# Mutating a minibinder against a Pseudomonas RepL domain protein

The target is a plasmid replication protein RepL domain-containing protein from Pseudomonas.

Target sequence: MSILIEDVLASEPDSFVKVYGYAYGMIAAVTLANRFSGVMLMIVTSNMDANNEFEISVGDIDKALDIREPKTRTKALNILRLSKLVEIIYDNRTSRYRIRVNTKAYLRGTKKRKPNKNKTFCEDLDFDILDSKGFIKQSAIDGYKVHDSRKANSGGAV

Starting binder sequence: MRRRKELRLNLRDPDTGEYVDLYITYDADSPDAIRQILRQLNEFRRRNFPSGDPYFSRRNFRKLMKAILSL

Predicted complex (target, then binder):
Amino acid sequence: MSILIEDVLASEPDSFVKVYGYAYGMIAAVTLANRFSGVMLMIVTSNMDANNEFEISVGDIDKALDIREPKTRTKALNILRLSKLVEIIYDNRTSRYRIRVNTKAYLRGTKKRKPNKNKTFCEDLDFDILDSKGFIKQSAIDGYKVHDSRKANSGGAV
Amino acid sequence: MRRRKELRLNLRDPDTGEYVDLYITYDADSPDAIRQILRQLNEFRRRNFPSGDPYFSRRNFRKLMKAILSL
Repeated sequence: MSILIEDVLASEPDSFVKVYGYAYGMIAAVTLANRFSGVMLMIVTSNMDANNEFEISVGDIDKALDIREPKTRTKALNILRLSKLVEIIYDNRTSRYRIRVNTKAYLRGTKKRKPNKNKTFCEDLDFDILDSKGFIKQSAIDGYKVHDSRKANSGGAV
Repeated sequence: MRRRKELRLNLRDPDTGEYVDLYITYDADSPDAIRQILRQLNEFRRRNFPSGDPYFSRRNFRKLMKAILSL
């Protein structure tokens, strides 16, 4: 039996998330392309802080998704990177990912606070990666290269 | 083995703050199950929240994640 999602989703008192219609097509496309990408996105967005930030270790991702091979995790994370729904930076010193969620796609629903500008990720989505039916093009997946991962690489993690 | 599943999401209306129930039924053994879930969610969103997007709770995300991972 895989690890229960509840173990990853810690209880938080006012945990509402706005999911913008602008981004729904891309959110659906990543989930259809890779179910782990969709689930990982939900883990991140449901647990992110008021700055749309979330941090998680390699071990916790693999445990939550019952992942046995690093390639399964990196493939799922790269689809998310390609989508621009999130920014994902790997810190090889701590084996943790720092994830920022695109404020054009999701916003943590605390009524009083706005995200810190120095910590936010906000970019236009590139809908050209989708085909005419709304699926992520295989050519976009195959051509994707994690440009800055070389600076943070460690064995199988990116 | 054919498994019909039902998923109840209780979404929060951005205008009133009240909760609106969405029931999604899907064929868990179908290779189309994820598409069935996502299409019903999007159609419900468009129909019921045309002036603003609904709020999702952690429980909503948990239910969706469990459904997708079980496939």

All structures and binding effects described here are computed, and only experiments could confirm them.

## Step 1: L41→Y + D53→P + L71→F

In the starting binder, L41 in helix 1 rests against target Y24. Loop residue D53 touches target K18, V19 and Y20 and hydrogen-bonds to the G21 backbone, while the backbone of the terminal L71 bonds to target R35.

The predicted effect is strongly negative. The variant cannot be placed reliably on the target. Proline cannot make the aspartate's hydrogen bond and tyrosine may crowd position 41, but the three mutations cannot be separated here.

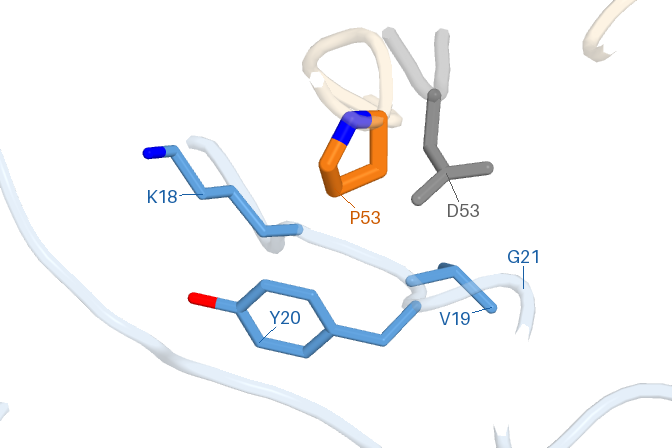
D53→P beside target K18, V19, Y20 and G21, with the old side chain gray, the new one orange and target residues blue. Only one of the repeated predictions is pictured each time, with dashes for its possible hydrogen bonds; a bond that most other predictions lack is treated as absent in the text.

## Step 2: R58→K

Binder R58, in helix 2, touches target L9, hydrogen-bonds to the S46 backbone and lies near the like-charged target R108.

This variant scores below the starting design. The lysine contacts target S11, S46 and N47, bonding to N47, while binder Y19, R62 and L69 lose their packing against target F16, E6 and F36, respectively. The new local contacts may not repay those wider losses.

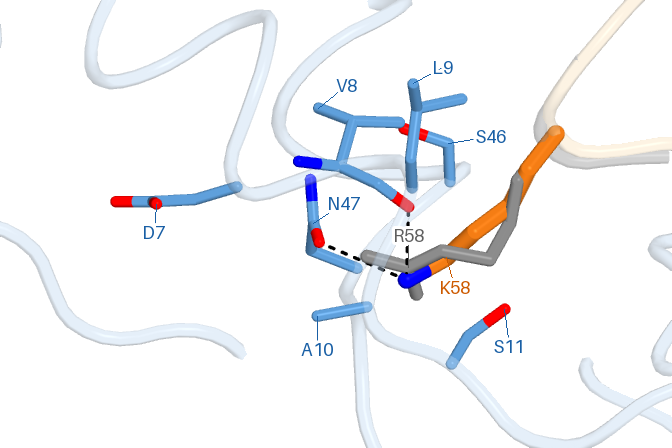
R58→K with target L9, S11, S46 and N47.

## Step 3: N42→Y + Y55→Q + R62→K

Binder N42 in helix 1 meets target Y24, Y55 in strand 3 lies against target F16 and K18, and R62 in helix 2 forms a salt bridge with target E6.

Together the mutations have a negative predicted effect. Y42 still meets target Y24, Q55 keeps only F16, and K62 trades E6 for L9. Binder L41 also loses target Y24, so disturbed packing around that ring is one possible cause.

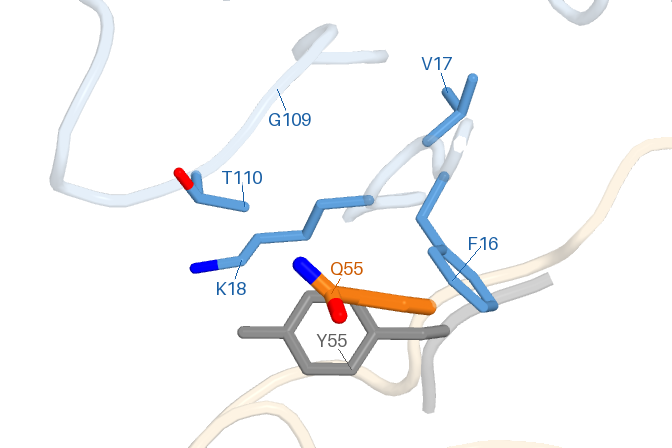
Y55→Q next to target F16, V17 and K18.

## Step 4: L41→E + R45→K + F61→A

On binder helix 1, L41 touches target Y24 and R45 touches target G21. F61, on helix 2, sits among target V17, M42 and S46.

The result scores below the starting design. E41 has no stable partner, K45 moves to target Y24, and A61 only grazes target M42 and S46. Other contacts rearrange, including a new backbone hydrogen bond from binder P54 to target V19, but the removal of two hydrophobic side chains probably outweighs the gains.

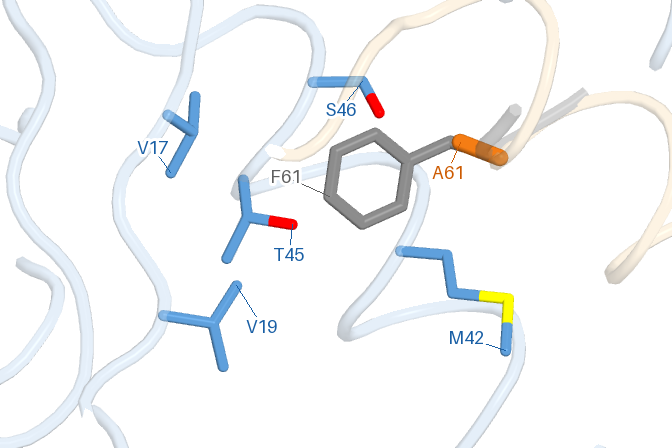
F61→A among target V17, V19, M42, T45 and S46.

## Step 5: R35→E

The binder's own R35, in helix 1, lies at the edge of the interface and only brushes target L32.

The predicted effect is strongly positive, and this variant becomes the best design so far. E35 makes only glancing contact with target L32 and F135, while binder R62 loses its packing against target E6 and binder K66 its salt bridge there. These contacts do not explain the gain. Electrostatics might: both chains carry more basic than acidic residues, so reversing a positive charge could ease repulsion between them or within the binder.

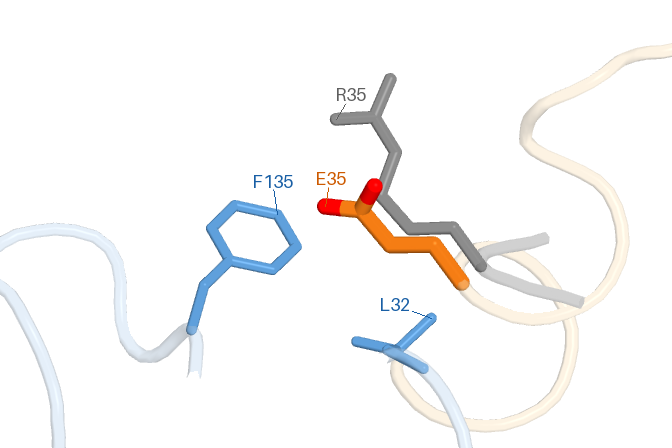
Binder R35→E near target L32 and F135.

## Step 6: R45→V + F56→V + F61→V

With E35 carried forward, three binder residues become valine. R45 touches target G21, F56 in strand 3 pairs its backbone with target V17 and leans on V19, and F61 contacts target V17, M42 and S46.

This combination scores far below the best design so far. V56 keeps the backbone bond but loses target V19, V61 reaches only target M42, and V45 shifts to target Y24, which binder L41 and N42 no longer touch. Valine is probably too short to cover the surface under the two rings.

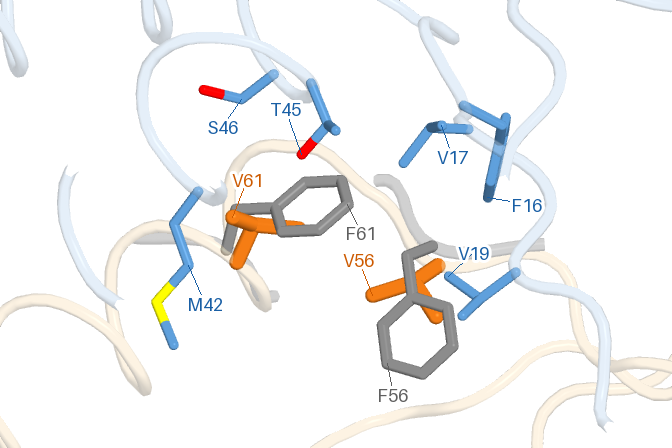
F61→V and F56→V with target F16, V17, V19, M42 and S46.

## Step 7: N42→D

Binder N42 lies against target Y24. Aspartate has almost the same shape but replaces the neutral amide with a carboxylate.

A large negative effect is predicted, with no dependable binding arrangement. Since size hardly changes, the likely cost is placing a charge against the aromatic ring, partly shielded from water.

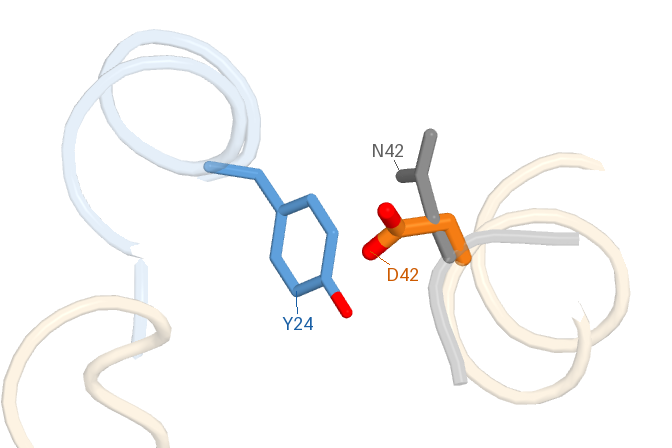
N42→D beside target Y24, with the variant superimposed on the earlier design's pose.

## Step 8: L38→Q

Binder L38, in helix 1, nestles against target A28, T31 and L32, and its backbone hydrogen-bonds to target Y24.

The glutamine variant scores far below the best design so far. Its position on the target is uncertain. This largely nonpolar stretch of target helix probably needs a hydrophobic partner, because a buried amide gives up its bonds to water and may find no replacements.

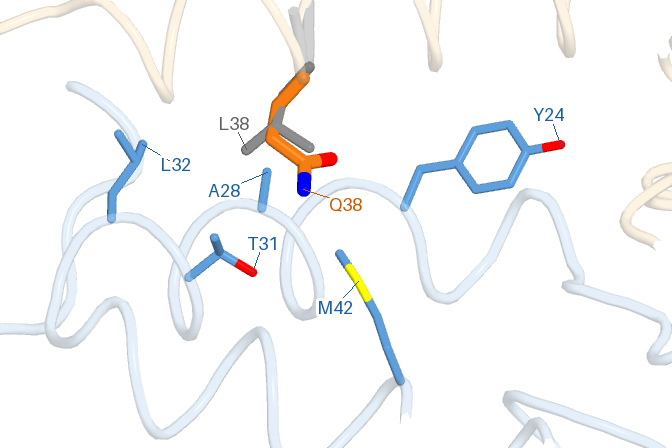
L38→Q with target Y24, A28, T31 and L32.

## Step 9: F61→K

The ring of binder F61 spans V17 on the target's strand and M42 and S46 on one of its helices.

Lysine here has a strongly negative predicted effect. K61 hydrogen-bonds to target S46 but loses the ring's packing, and the binder shifts. Binder E35 gains contact with target L32, while R12 and Y19 leave target F16 and L41 leaves target Y24. The spread of these changes suggests that F61 is a hydrophobic anchor that positions the whole binder.

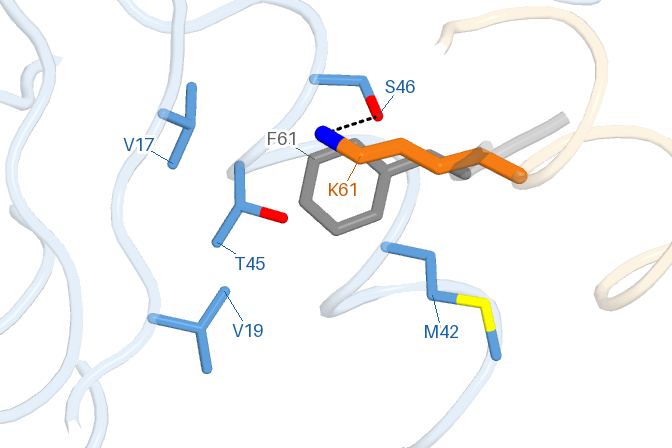
F61→K among target V17, V19, M42, T45 and S46.

## Step 10: D53→E

Binder D53 touches target K18 and Y20 and hydrogen-bonds to the backbone of G21. Glutamate keeps the charge and adds one methylene group.

The variant scores far below the best design so far. E53 retains both packing contacts but loses the hydrogen bond, and binder L41 parts from target Y24. The target loop appears to require a carboxylate at aspartate's shorter reach.

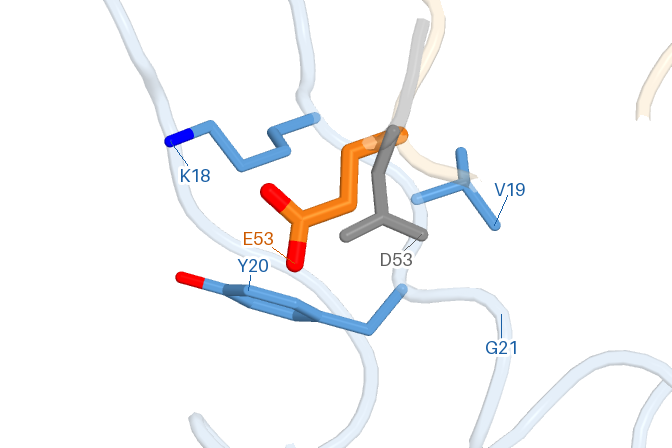
D53→E along target K18, V19, Y20 and G21.

## Step 11: L41→I + Y55→D + R58→K

Binder L41 contacts target Y24, and Y55 contacts target F16 and K18. R58 rests against target S46, bonds to its backbone and sits near target R108.

The predicted effect is positive, so all three mutations join E35 in the best design so far. I41 keeps target Y24, D55 keeps F16, and K58 lies against V8 and S46. A lower net positive charge and less repulsion from target R108 may help. No single mutation can take the credit: R58→K alone scores below the start in step 2, so it either depends on its context or is offset here by the others.

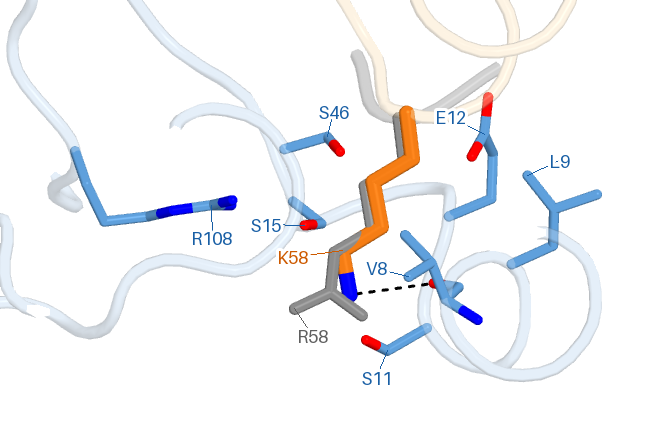
R58→K with target V8, L9, S46 and R108.

## Step 12: F56→A

In the updated binder, F56 still pairs with the backbone of target V17 and lays its side chain on target V19.

Alanine scores far below the best design so far, and no reliable complex emerges. It could in principle make the same backbone bond, so the ring probably matters, either by covering V19 or by holding strand 3 in place. That fits the valine in step 6.

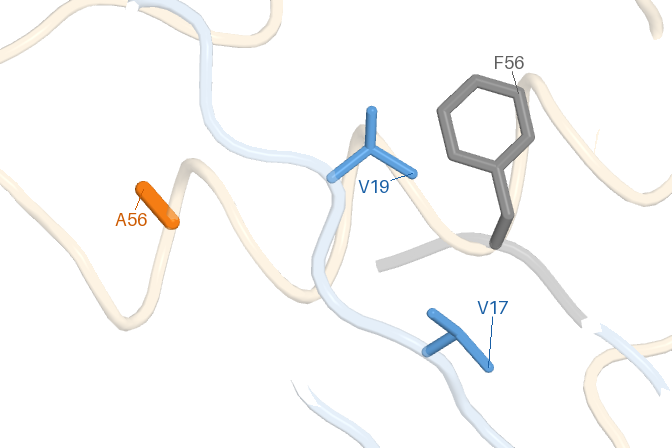
F56→A by target V17 and V19, with the variant overlaid on the earlier design's pose.

## Step 13: R12→W + D53→E + F61→W

Binder R12, in strand 1, touches target F16. D53 engages target K18, Y20 and the G21 backbone, and F61 sits against target V17, M42 and S46.

The combined predicted effect is strongly negative. W12 keeps target F16, E53 keeps only Y20, and W61 exchanges V17 for V19 while retaining M42 and S46. Among other shifts, binder K66 regains its salt bridge with target E6. Given step 10, D53→E could account for the drop, which leaves the tryptophans' share unclear.

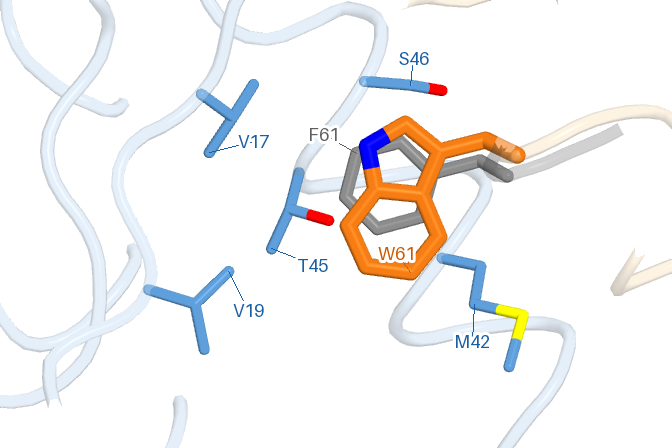
F61→W among target V17, V19, M42, T45 and S46.

## Step 14: I34→Q + F56→W + F61→W

Binder I34, in helix 1, touches target L32. F56 lies along target V17 and V19, and F61 meets target V17, M42 and S46.

This set scores far below the best design so far. The modelled placement is too uncertain to read contacts from. Two larger rings may overfill neighbouring sites, and glutamine may weaken a hydrophobic contact, but neither explanation is isolated.

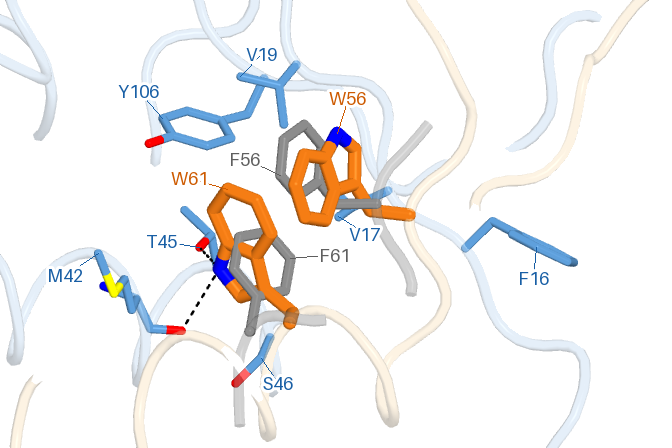
F61→W and F56→W with target F16, V17, V19, M42 and S46.

## Step 15: I68→W

Binder I68, near the end of helix 2, rests on target V39.

For tryptophan the predicted effect is strongly negative, and the binder finds no well-defined position. The two helices probably approach too closely here to admit an indole ring, even though it is hydrophobic.

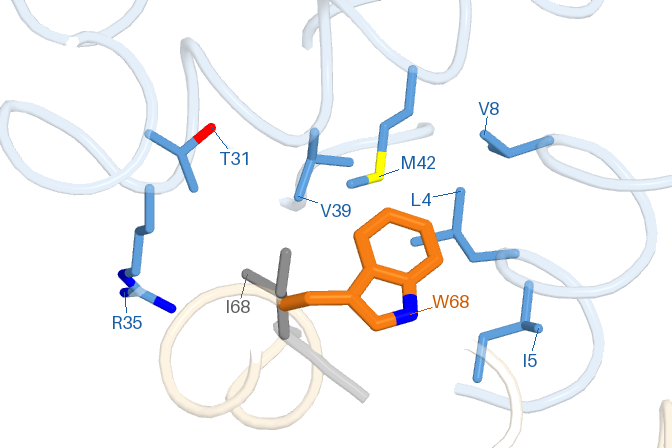
I68→W with target I5, R35, V39 and M42.

## Step 16: I34→T + L38→K + F61→Y

Binder I34 touches target L32, L38 covers target A28, T31 and L32, and F61 contacts target V17, M42 and S46.

The variant scores far below the best design so far, without a trustworthy docked arrangement. Each mutation adds polarity to a largely hydrophobic face. L38→K is a plausible cause in light of step 8, while the effect of the tyrosine hydroxyl alone remains unknown.

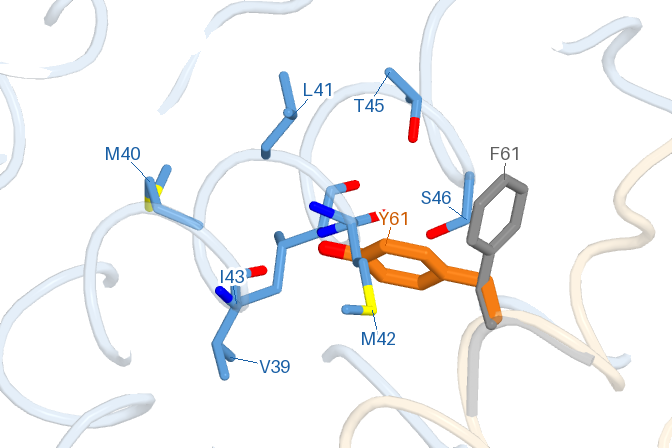
F61→Y near target M42, I43, T45 and S46, with the variant laid onto the earlier design's pose.

## Step 17: I41→Y

Binder I41, introduced in step 11, lies against target Y24.

The predicted effect is large and negative. Y41 still touches target Y24, and binder D53 and I68 gain contacts with target V19 and M42, respectively. However, binder P14 and D53 lose target K18, and R45 loses target G21. The bulkier ring may disturb the fit along the neighbouring target strand and loop.

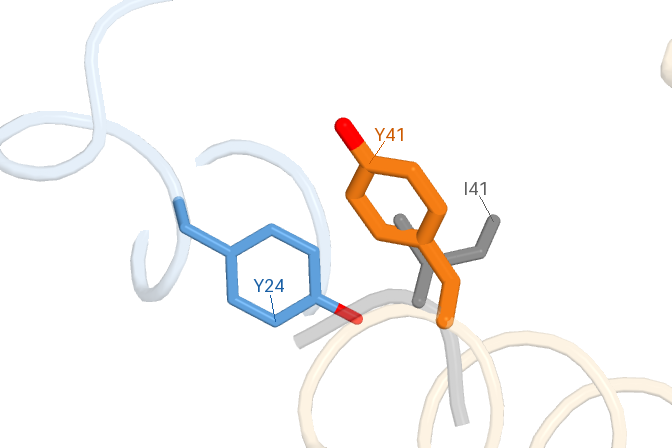
I41→Y beside target Y24.

## Step 18: L69→E

Binder L69, at the end of helix 2, sits against target F36 and V39.

Glutamate scores far below the best design so far, leaving no credible bound pose. The likely reason is that these two nonpolar side chains offer a carboxylate nothing in exchange for the water it would lose.

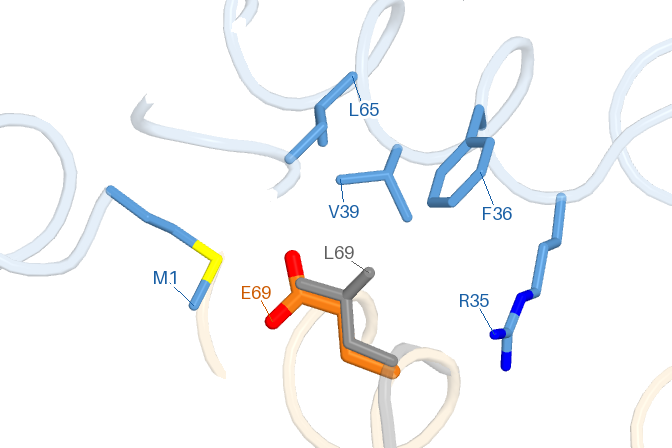
L69→E near target R35, F36 and V39, with the variant superimposed on the earlier design's pose.

## The final design and what the target favors

The best design overall comes from step 11 and carries R35→E + L41→I + Y55→D + R58→K. It scores far above the start, and its interface is predicted with confidence.

Final binder sequence: MRRRKELRLNLRDPDTGEYVDLYITYDADSPDAIEQILRQINEFRRRNFPSGDPDFSKRNFRKLMKAILSL

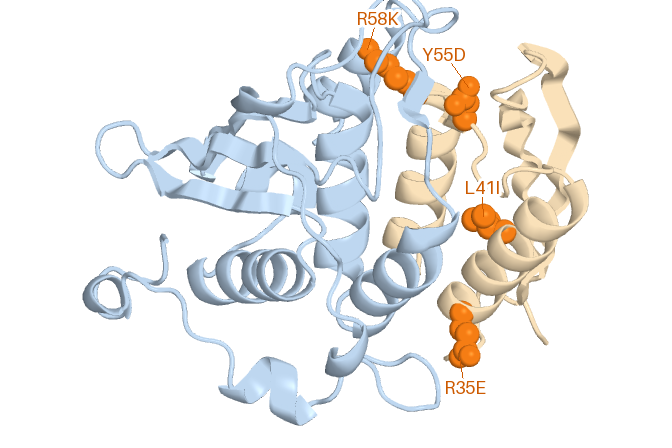
The whole final complex, with the target pale blue, the binder pale orange and the side chains that differ from the start as orange spheres.

The predictions favor a hydrophobic face of closely fitted side chains. Single mutations point to binder L38 against target A28, T31 and L32, F56 against target V19, and F61 against target V17, M42 and S46. Binder I68 and L69 extend this face over target V39 and F36. Around target Y24, they favor a medium-sized aliphatic residue at binder position 41 and a neutral asparagine at 42.

The favored polar contacts are precise. The backbones of binder P54 and F56 pair with target V19 and V17, and aspartate at binder position 53 bonds to the target G21 backbone where glutamate does not. At the rim, glutamate in place of binder R35 gives the one large predicted gain, possibly through charge. I41, D55 and K58 are supported as an improvement only as a group.

The predictions argue against polar or charged residues on the hydrophobic face, a negative charge at binder position 42, shrinking the phenylalanines at 56 and 61, and bulky aromatic rings at 41 or 68.